# Edits to a minibinder against a predicted bacterial transcriptional regulator

The target was a predicted transcriptional regulator from Bacteria.

Target sequence: MNKPTEAELEILSLLWEMKEASVRQIHERLAETKETGYTTTLKIMQIMHAKGLLDRDDQSRSHIYRAKIKKGDTQKSLLKNLMTTAFGGSSKNLVMQALGQDNPSREELDEIRAFLDDLEQKKS

Starting minibinder sequence: SPLTLAEQVDRFIRGASRSEVPAYRALGRDLEAMRRRAGDDPRSLARIIRYGLRTLIEQVKRAES

Here is the predicted structure of the unmutated complex.
């Protein structure tokens, strides 16, 4: 999965909260905190739909959008990128070595190891 | 060259603090407070990584349920 841009993540976050929304509803929420135009929001959401980030209900004239990618999958992908940036290409080994400095329990080490293993797996 | 533990921690904190995910930004603020007290002590730096990872695991699990 390609990493969503900052603007795309903002729209996804609103859709995860709202469950579904029109472009107008998303634009009105964005306009509460920043200066942006309706046409800009429309273009971004059309591109996001073409990229496969959003589903669109074409049965209504208002075009209702939903996030196609799941919040959990997106958060996991963003965490994977954060870990790679922070710890480099051997992130699991470096993290586990560093954790040994603080004497974590075996149970905690096992949980963290399993999570990092899952994080490194590809999912479509 | 490989990153030092302190550099890894600083990059981890920066990534969390700049995230579009609100829970990650909140974690970033907590980690910044811990970082100010840690200096270059390896145990304290490891504690930051441990706390951060545990919190992030919980956040991902909540988002998946």
């Amino acid at each position: 999965m390609n990493k969503p841009t900052e603007a795309e993540l903002e729209i996804l976050s609103l859709l995860w909260e709202m469950k579904e929304a029109s472009v107008r509803q998303i634009h009105e929420r964005l306009a509460e905190t920043k200066e942006t135009g309706y046409t800009t929001t429309l273009k971004i959401m059309q591109i996001m739909h073409a990229k496969g980030l959003l589903d669109r209900d074409d049965q209504s004239r208002s075009h209702i959008y939903r996030a196609k990618i799941k919040k959990g999958d997106t958060q996991k992908s963003l965490l994977k990128n954060l870990m790679t940036t922070a710890f480099g290409g051997s992130s699991k080994n470096l993290v586990m070595q560093a954790l040994g400095q603080d004497n974590p329990s075996r149970e905690e080490l096992d949980e963290i190891r399993a999570f990092l293993d899952d994080l490194e797996q590809k999912k479509s | 060259s490989p990153l030092t533990l302190a550099e890894q921690v600083d990059r981890f904190i920066r990534g969390a603090s700049r995230s579009e995910v609100p829970a990650y930004r909140a974690l970033g603020r907590d980690l910044e407070a811990m970082r100010r007290r840690a200096g270059d002590d390896p145990r304290s730096l490891a504690r930051i990584i441990r706390y951060g990872l545990r919190t992030l695991i919980e956040q991902v699990k909540r988002a998946e349920s």

All structures and binding outcomes here were computed predictions, not measurements.

1. The first mutant combined Q8G and Y24H. Binder Gln8 had rested against target Phe87, and binder Tyr24 had hydrogen-bonded to the backbone of target Gln75. The mutant was predicted to be about as good a binder as the starting design, which was retained. Both new residues only grazed the target, but binder Leu3 now met target Phe87, perhaps compensating.

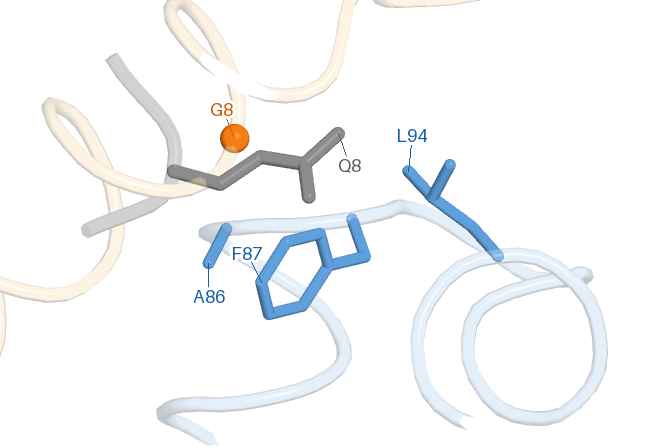
Q8G beside target Ala86, Phe87 and Leu94, with the old residue gray, the new orange and the target blue. Dashes in these pictures mark polar contacts in a single prediction; only those that persist from model to model count as bonds in the text.

2. Q8E and V60L changed binder Gln8, next to target Phe87, and binder Val60, which lay against target Lys76 and Phe115. Interaction with the target was predicted to be disfavoured relative to the start. Glu8 added a hydrogen bond to target Ser91 and Leu60 reached target Leu79, gains that did not explain the decline.

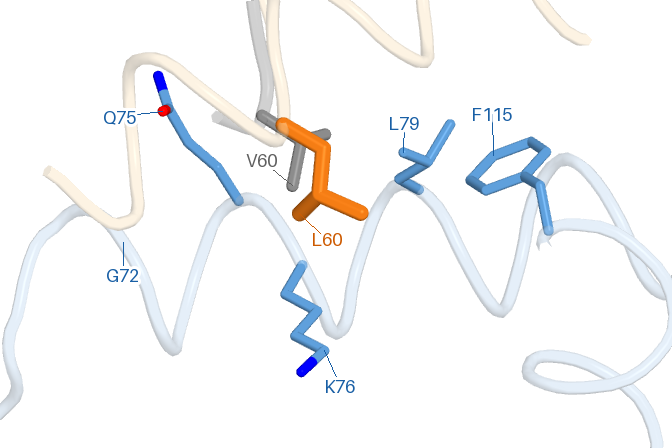
V60L with target Lys76, Leu79 and Phe115.

3. F12N replaced binder Phe12, which sat against target Leu82, Ala86 and Phe87, while R50G removed binder Arg50, salt-bridged to target Asp102 and Glu108. Together they greatly destabilized the modelled complex. The binder could not be placed reliably, probably because hydrophobic packing and charge pairing were removed at once.

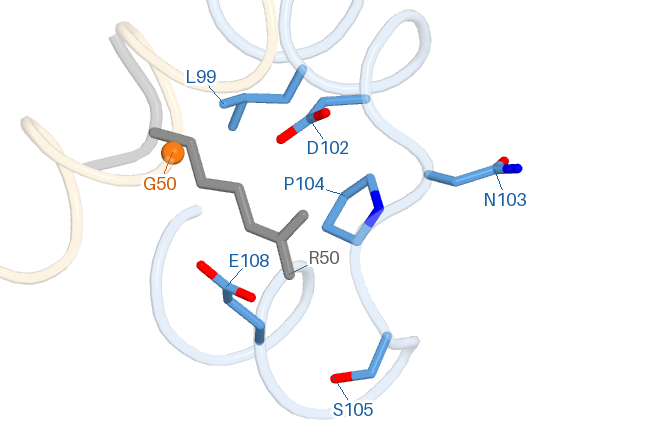
R50G overlaid on the earlier pose, near target Leu99, Asp102 and Glu108.

4. Y24D and A46G altered binder Tyr24 in helix 2, bonded to the backbone of target Gln75, and binder Ala46 in helix 3, touching target Gln101. The edits compromised predicted affinity. Asp24 made no lasting contact and Gly46 only brushed the target; glycine may also have loosened the helix.

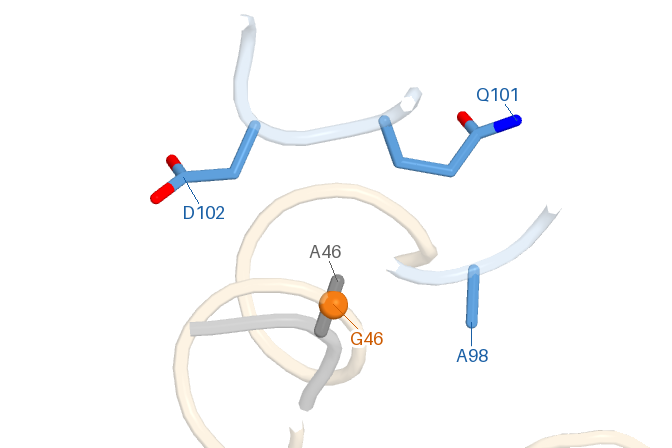
A46G with target Ala98, Gln101 and Asp102.

5. L3V and A16W changed binder Leu3 and Ala16, which had skimmed target Ala86 and Leu82, respectively. The mutant was expected to bind less readily than the start. Val3 had no stable contact, and Trp16 settled against target Leu79 and Leu82. Binder Phe12 lost target Leu82, suggesting that the bulky indole competed for that surface.

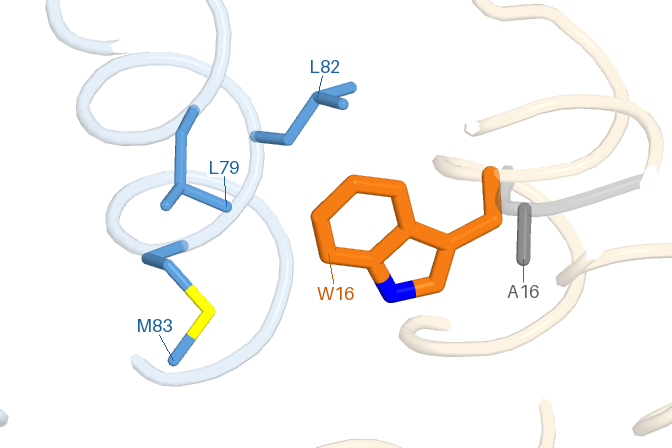
A16W with target Leu79, Leu82 and Met83.

6. F12M and R54K replaced binder Phe12, on target Leu82, Ala86 and Phe87, and binder Arg54, marginally touching target Glu108. The mutant was a worse predicted binder than the start. Lys54 lay against target Glu108, but Met12 lost target Leu82, possibly because a flexible chain covered the patch less well than a ring.

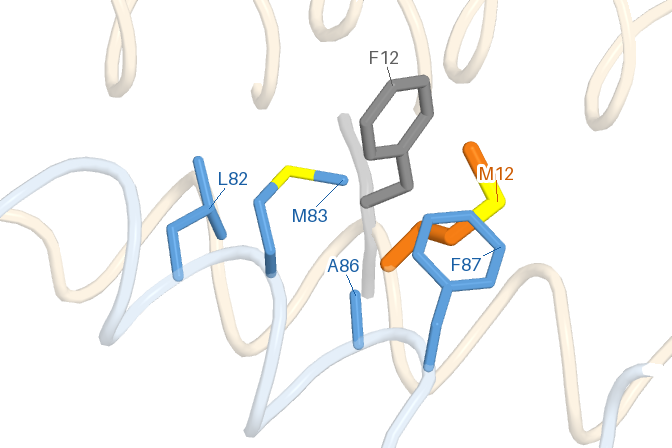
F12M with target Leu82, Ala86 and Phe87.

7. E20L was paired with V60L. Binder Glu20, in a loop, had contacted target Glu6 and Leu9, and binder Val60 had contacted target Lys76 and Phe115. Interaction was predicted to be favoured, and this mutant became the best design so far. Leu20 met target Glu6 and Leu78, while Leu60 kept target Lys76. Removing a carboxylate beside target Glu6 plausibly relieved repulsion and suited the nearby leucines. V60L had also appeared in the poorer second mutant, but neither edit was tested alone.

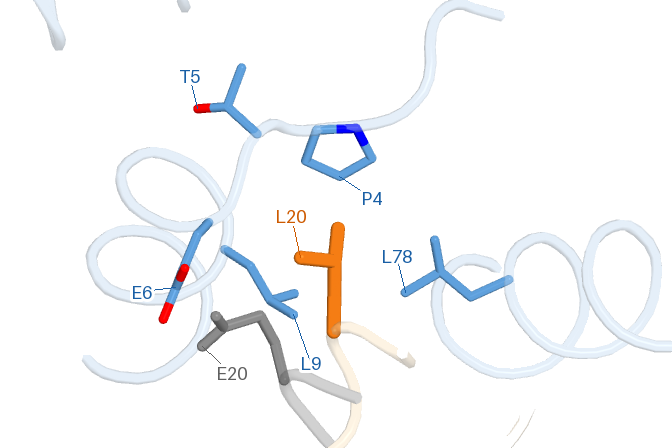
E20L with target Glu6, Leu9 and Leu78.

8. R54L and K61R were added to that design, in which binder Arg54 and Lys61 formed salt bridges with target Glu108 and Glu111, respectively. The pair stabilized the modelled complex and was carried forward in the best design so far. Arg61 kept its bridge, Leu54 lay against target Glu108 and Ile112, and binder Leu53 also reached Ile112. Broader hydrophobic packing may have outweighed the lost charge pair, although Arg61 could have contributed.

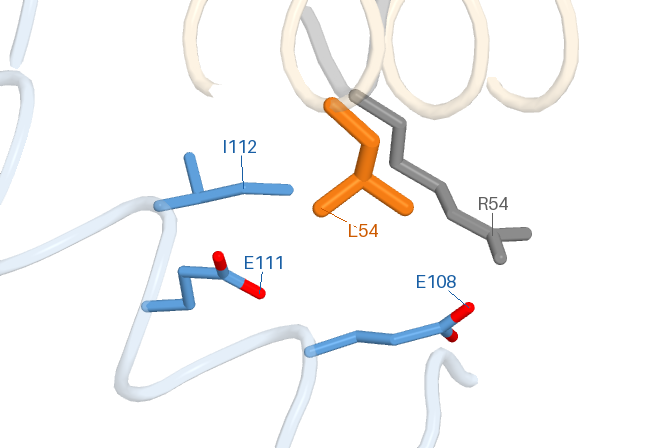
R54L with target Glu108, Glu111 and Ile112.

9. A16R and R47F changed binder Ala16, at the edge of target Leu82, and binder Arg47, salt-bridged to target Asp102. They severely compromised predicted affinity. No dependable binding arrangement emerged. Likely causes were the lost salt bridge and a large charged side chain facing hydrophobic surface.

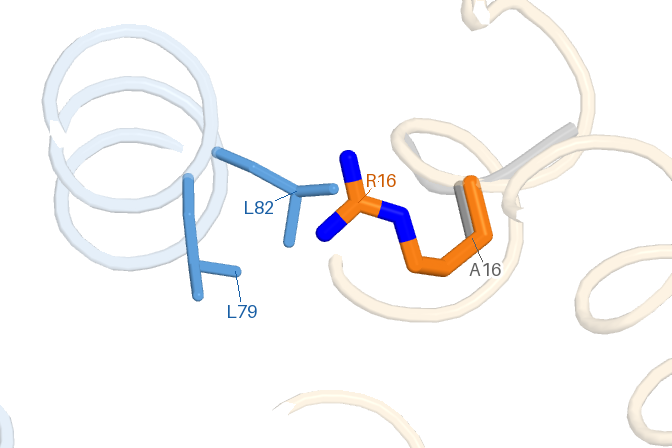
A16R overlaid on the earlier pose, near target Leu79 and Leu82.

10. V21T and E64Q altered binder Val21, a loop residue against target Gln75, and binder Glu64, loosely touching target Gly72 and Lys76. The mutant was expected to bind far less readily than the best design so far. Thr21 only grazed the target, Gln64 held no contact, and binder Arg50 lost target Leu99. A more polar loop or the missing charge may have shifted the binder.

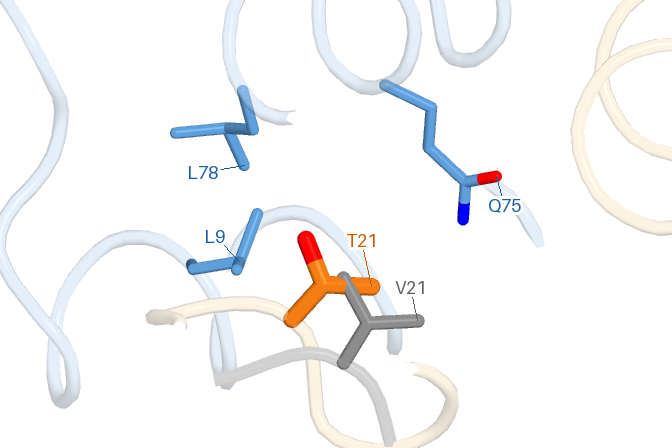
V21T with target Leu9, Gln75 and Leu78.

11. A46Q and L54M replaced binder Ala46, against target Gln101 and Asp102, and binder Leu54, against target Glu108 and Ile112. The mutant was a far worse predicted binder than the best design so far. Gln46 hydrogen-bonded to target Gln101 and Met54 kept leucine's partners, yet binder Pro42, Leu53 and Ile57 lost contacts. The longer side chains may have unseated helix 3.

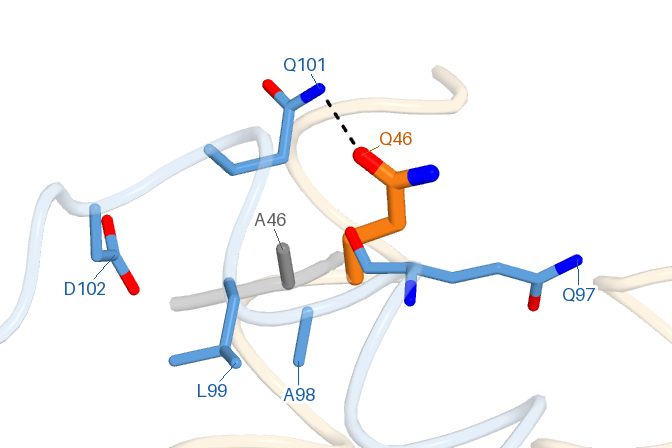
A46Q with target Ala98, Gln101 and Asp102.

12. L60E and R61K changed binder Leu60, nestled against target Gly72, Gln75 and Lys76, and binder Arg61, paired with target Glu111. Interaction was predicted to be strongly disfavoured. The binder's position became uncertain. Since Lys61 preserved the positive charge, the cost of burying Glu60 seemed the likelier cause.

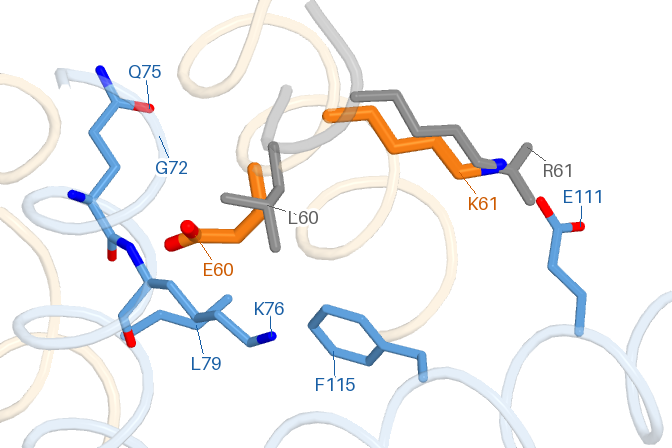
L60E and R61K overlaid on the earlier pose, near target Lys76, Leu79 and Glu111.

13. F12Y and G15L edited helix 1, where binder Phe12 contacted target Leu82, Met83 and Phe87, and binder Gly15 skirted target Leu82. They greatly destabilized the modelled complex. Tyr12 now touched target Ala86 and Phe87, and Leu15 met target Thr85 and Ala86. The added hydroxyl or the neighbouring bulk may have pushed the ring off its hydrophobic patch.

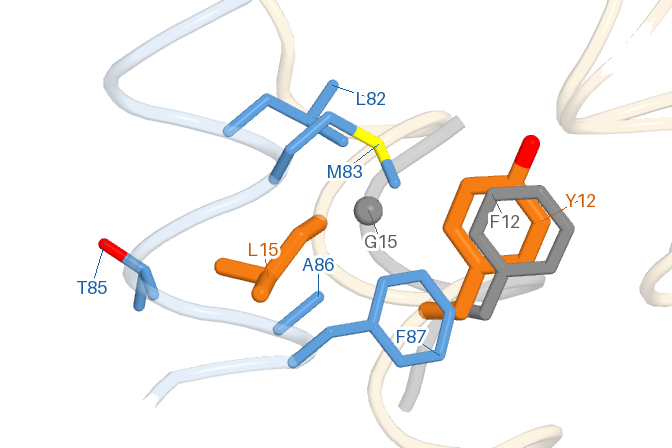
F12Y and G15L with target Leu82, Met83, Ala86 and Phe87.

14. R11E and L60I replaced binder Arg11, hydrogen-bonded to the backbone of target Thr85, and binder Leu60, on target Gly72, Gln75 and Lys76. The edits compromised predicted affinity. Glu11 still touched target Thr85 but lacked the bond, presumably because a carboxylate cannot donate one. Ile60 exchanged target Gly72 for Leu79, and either change could have mattered.

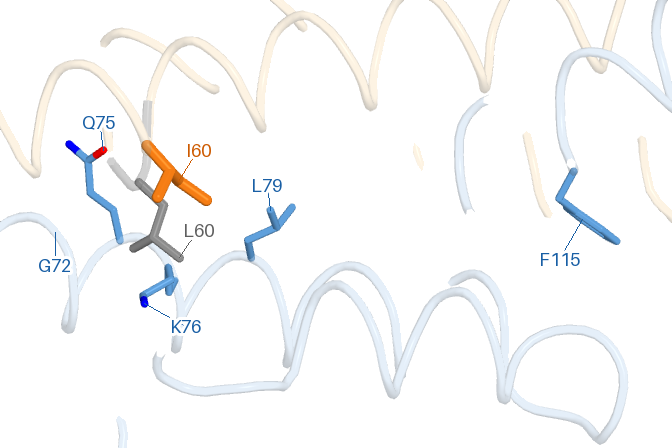
L60I with target Gly72, Gln75, Lys76 and Leu79.

15. L3M and E64L changed residues near the binder's ends: Leu3 had brushed target Ala86, and Glu64 had brushed target Gly72 and Lys76. The mutant was expected to bind far less readily. It could not be positioned with confidence. Lost attraction to target Lys76 was possible, but such light contacts did not explain so large a drop.

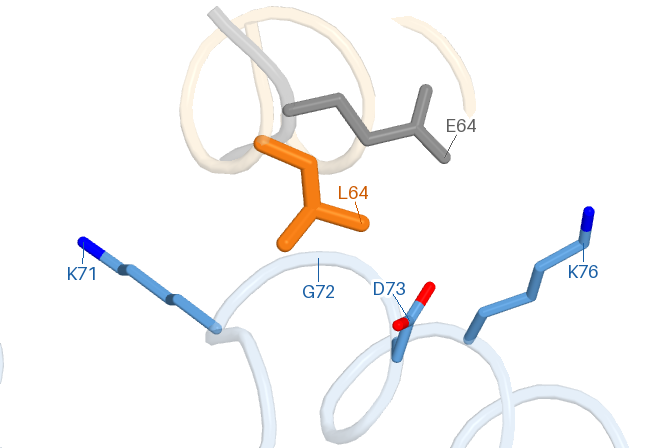
E64L overlaid on the earlier pose, near target Gly72, Asp73 and Lys76.

16. L54Y and A63Y put aromatic rings at binder Leu54, against target Glu108 and Ile112, and binder Ala63, against target Lys71. The mutant was a far worse predicted binder than the best design so far. Tyr63 added target Gln75, but Tyr54 lost target Ile112, and other helix 3 contacts fell away. One or both rings were perhaps too bulky.

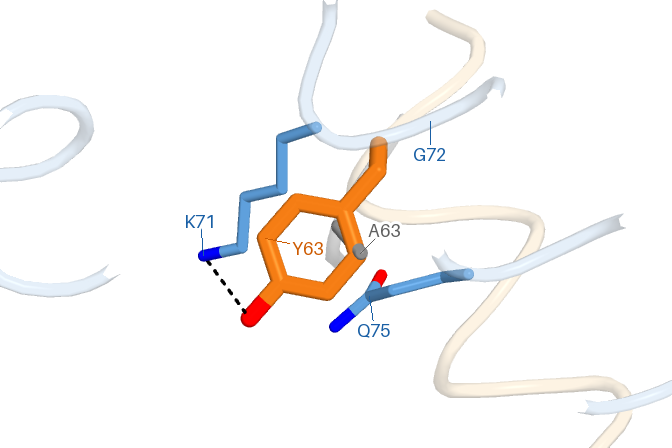
A63Y with target Lys71, Gly72 and Gln75.

17. F12R and Y24N replaced binder Phe12, on target Leu82, Met83 and Phe87, and binder Tyr24, by then against target Leu79. Interaction was predicted to be strongly disfavoured. No reliable complex was obtained, probably because charged and polar side chains suited this hydrophobic surface poorly.

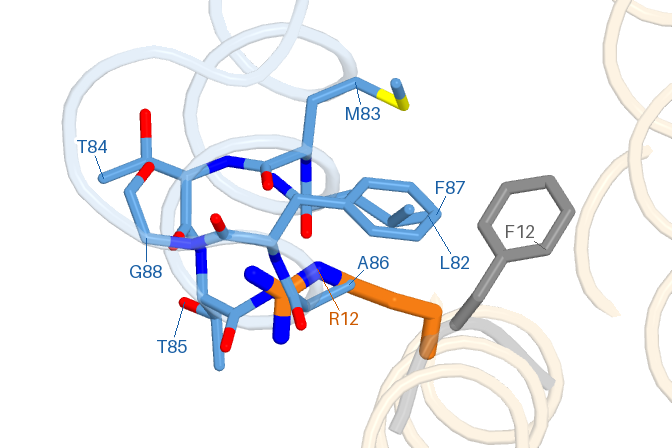
F12R overlaid on the earlier pose, near target Leu82, Met83 and Phe87.

18. P42R and A63G altered opposite ends of helix 3, where binder Pro42 touched target Gln101 and binder Ala63 touched target Lys71. They greatly destabilized the modelled complex. Arg42 hydrogen-bonded to target Gln101, while Gly63 kept only faint contact. Glycine may have frayed the helix, but the contacts did not account for the size of the loss.

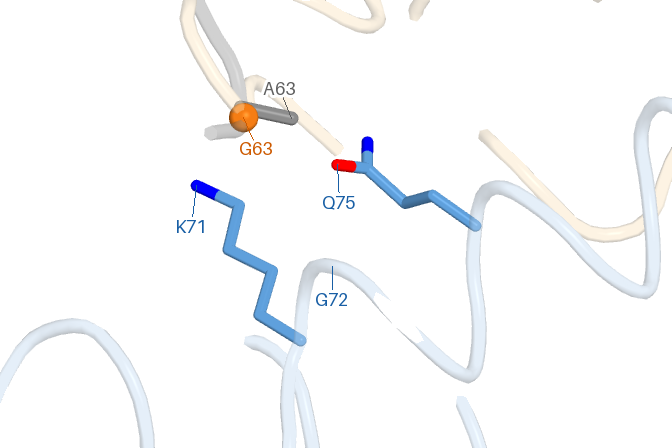
A63G with target Lys71, Gly72 and Gln75.

19. Q8M and L60F changed binder Gln8, beside target Phe87, and binder Leu60, on target Gly72, Gln75 and Lys76. The edits compromised predicted affinity. Met8 added target Leu94 and Phe60 lay on target Lys76 and Leu79, while binder Val21 and Ala63 lost their contacts. The larger ring may have displaced its neighbours.

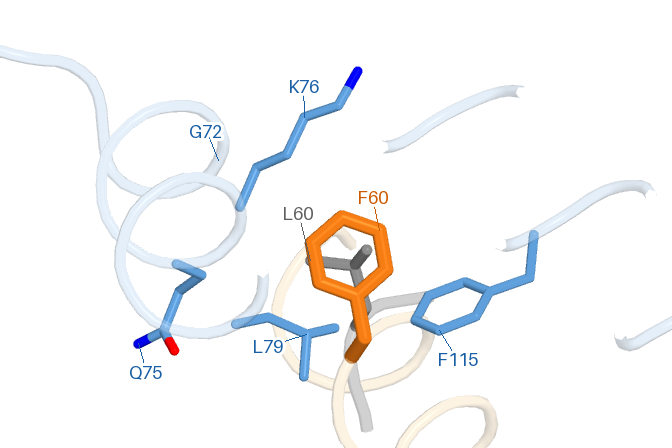
L60F with target Gln75, Lys76 and Leu79.

The best design overall was mutant 8, carrying E20L, R54L, V60L and K61R. It was predicted to bind far better than the start, with a confidently modelled interface.

Final sequence: SPLTLAEQVDRFIRGASRSLVPAYRALGRDLEAMRRRAGDDPRSLARIIRYGLLTLIEQLRRAES

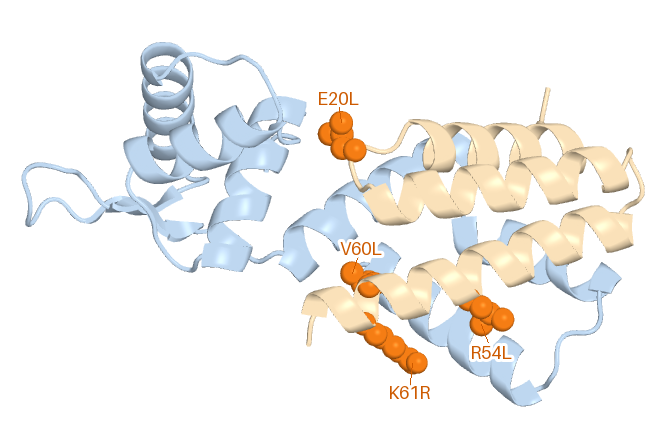
The final complex, with the target pale blue, the binder pale orange and the side chains changed from the start as orange spheres.

The predictions favoured a hydrophobic binder face flanked by positive charges, although paired edits left each position's role an inference. Binder Phe12 covered target Leu82, Met83 and Phe87, and every mutant replacing it fared worse. Binder Tyr24, Ile49, Leu53, Leu56 and Ile57 extended this packing across target Leu79, Leu99, Ile112 and Phe115. Leucine was the favoured residue at binder positions 20, 54 and 60. Binder arginines at 47, 50 and 61 matched the target's acidic Asp102, Glu108 and Glu111, and binder Arg11 supplied a hydrogen bond to the target backbone.

The predictions also favoured keeping binder positions 15, 16, 46 and 63 small, with alanine rather than glycine at the last two, and retaining binder Val21, Pro42 and Glu64. They argued against charge at binder positions 12 and 60, and against aromatic rings at 54 and 60. New hydrogen bonds appeared in several poorer mutants, suggesting that preserving the existing fit mattered more than adding a contact.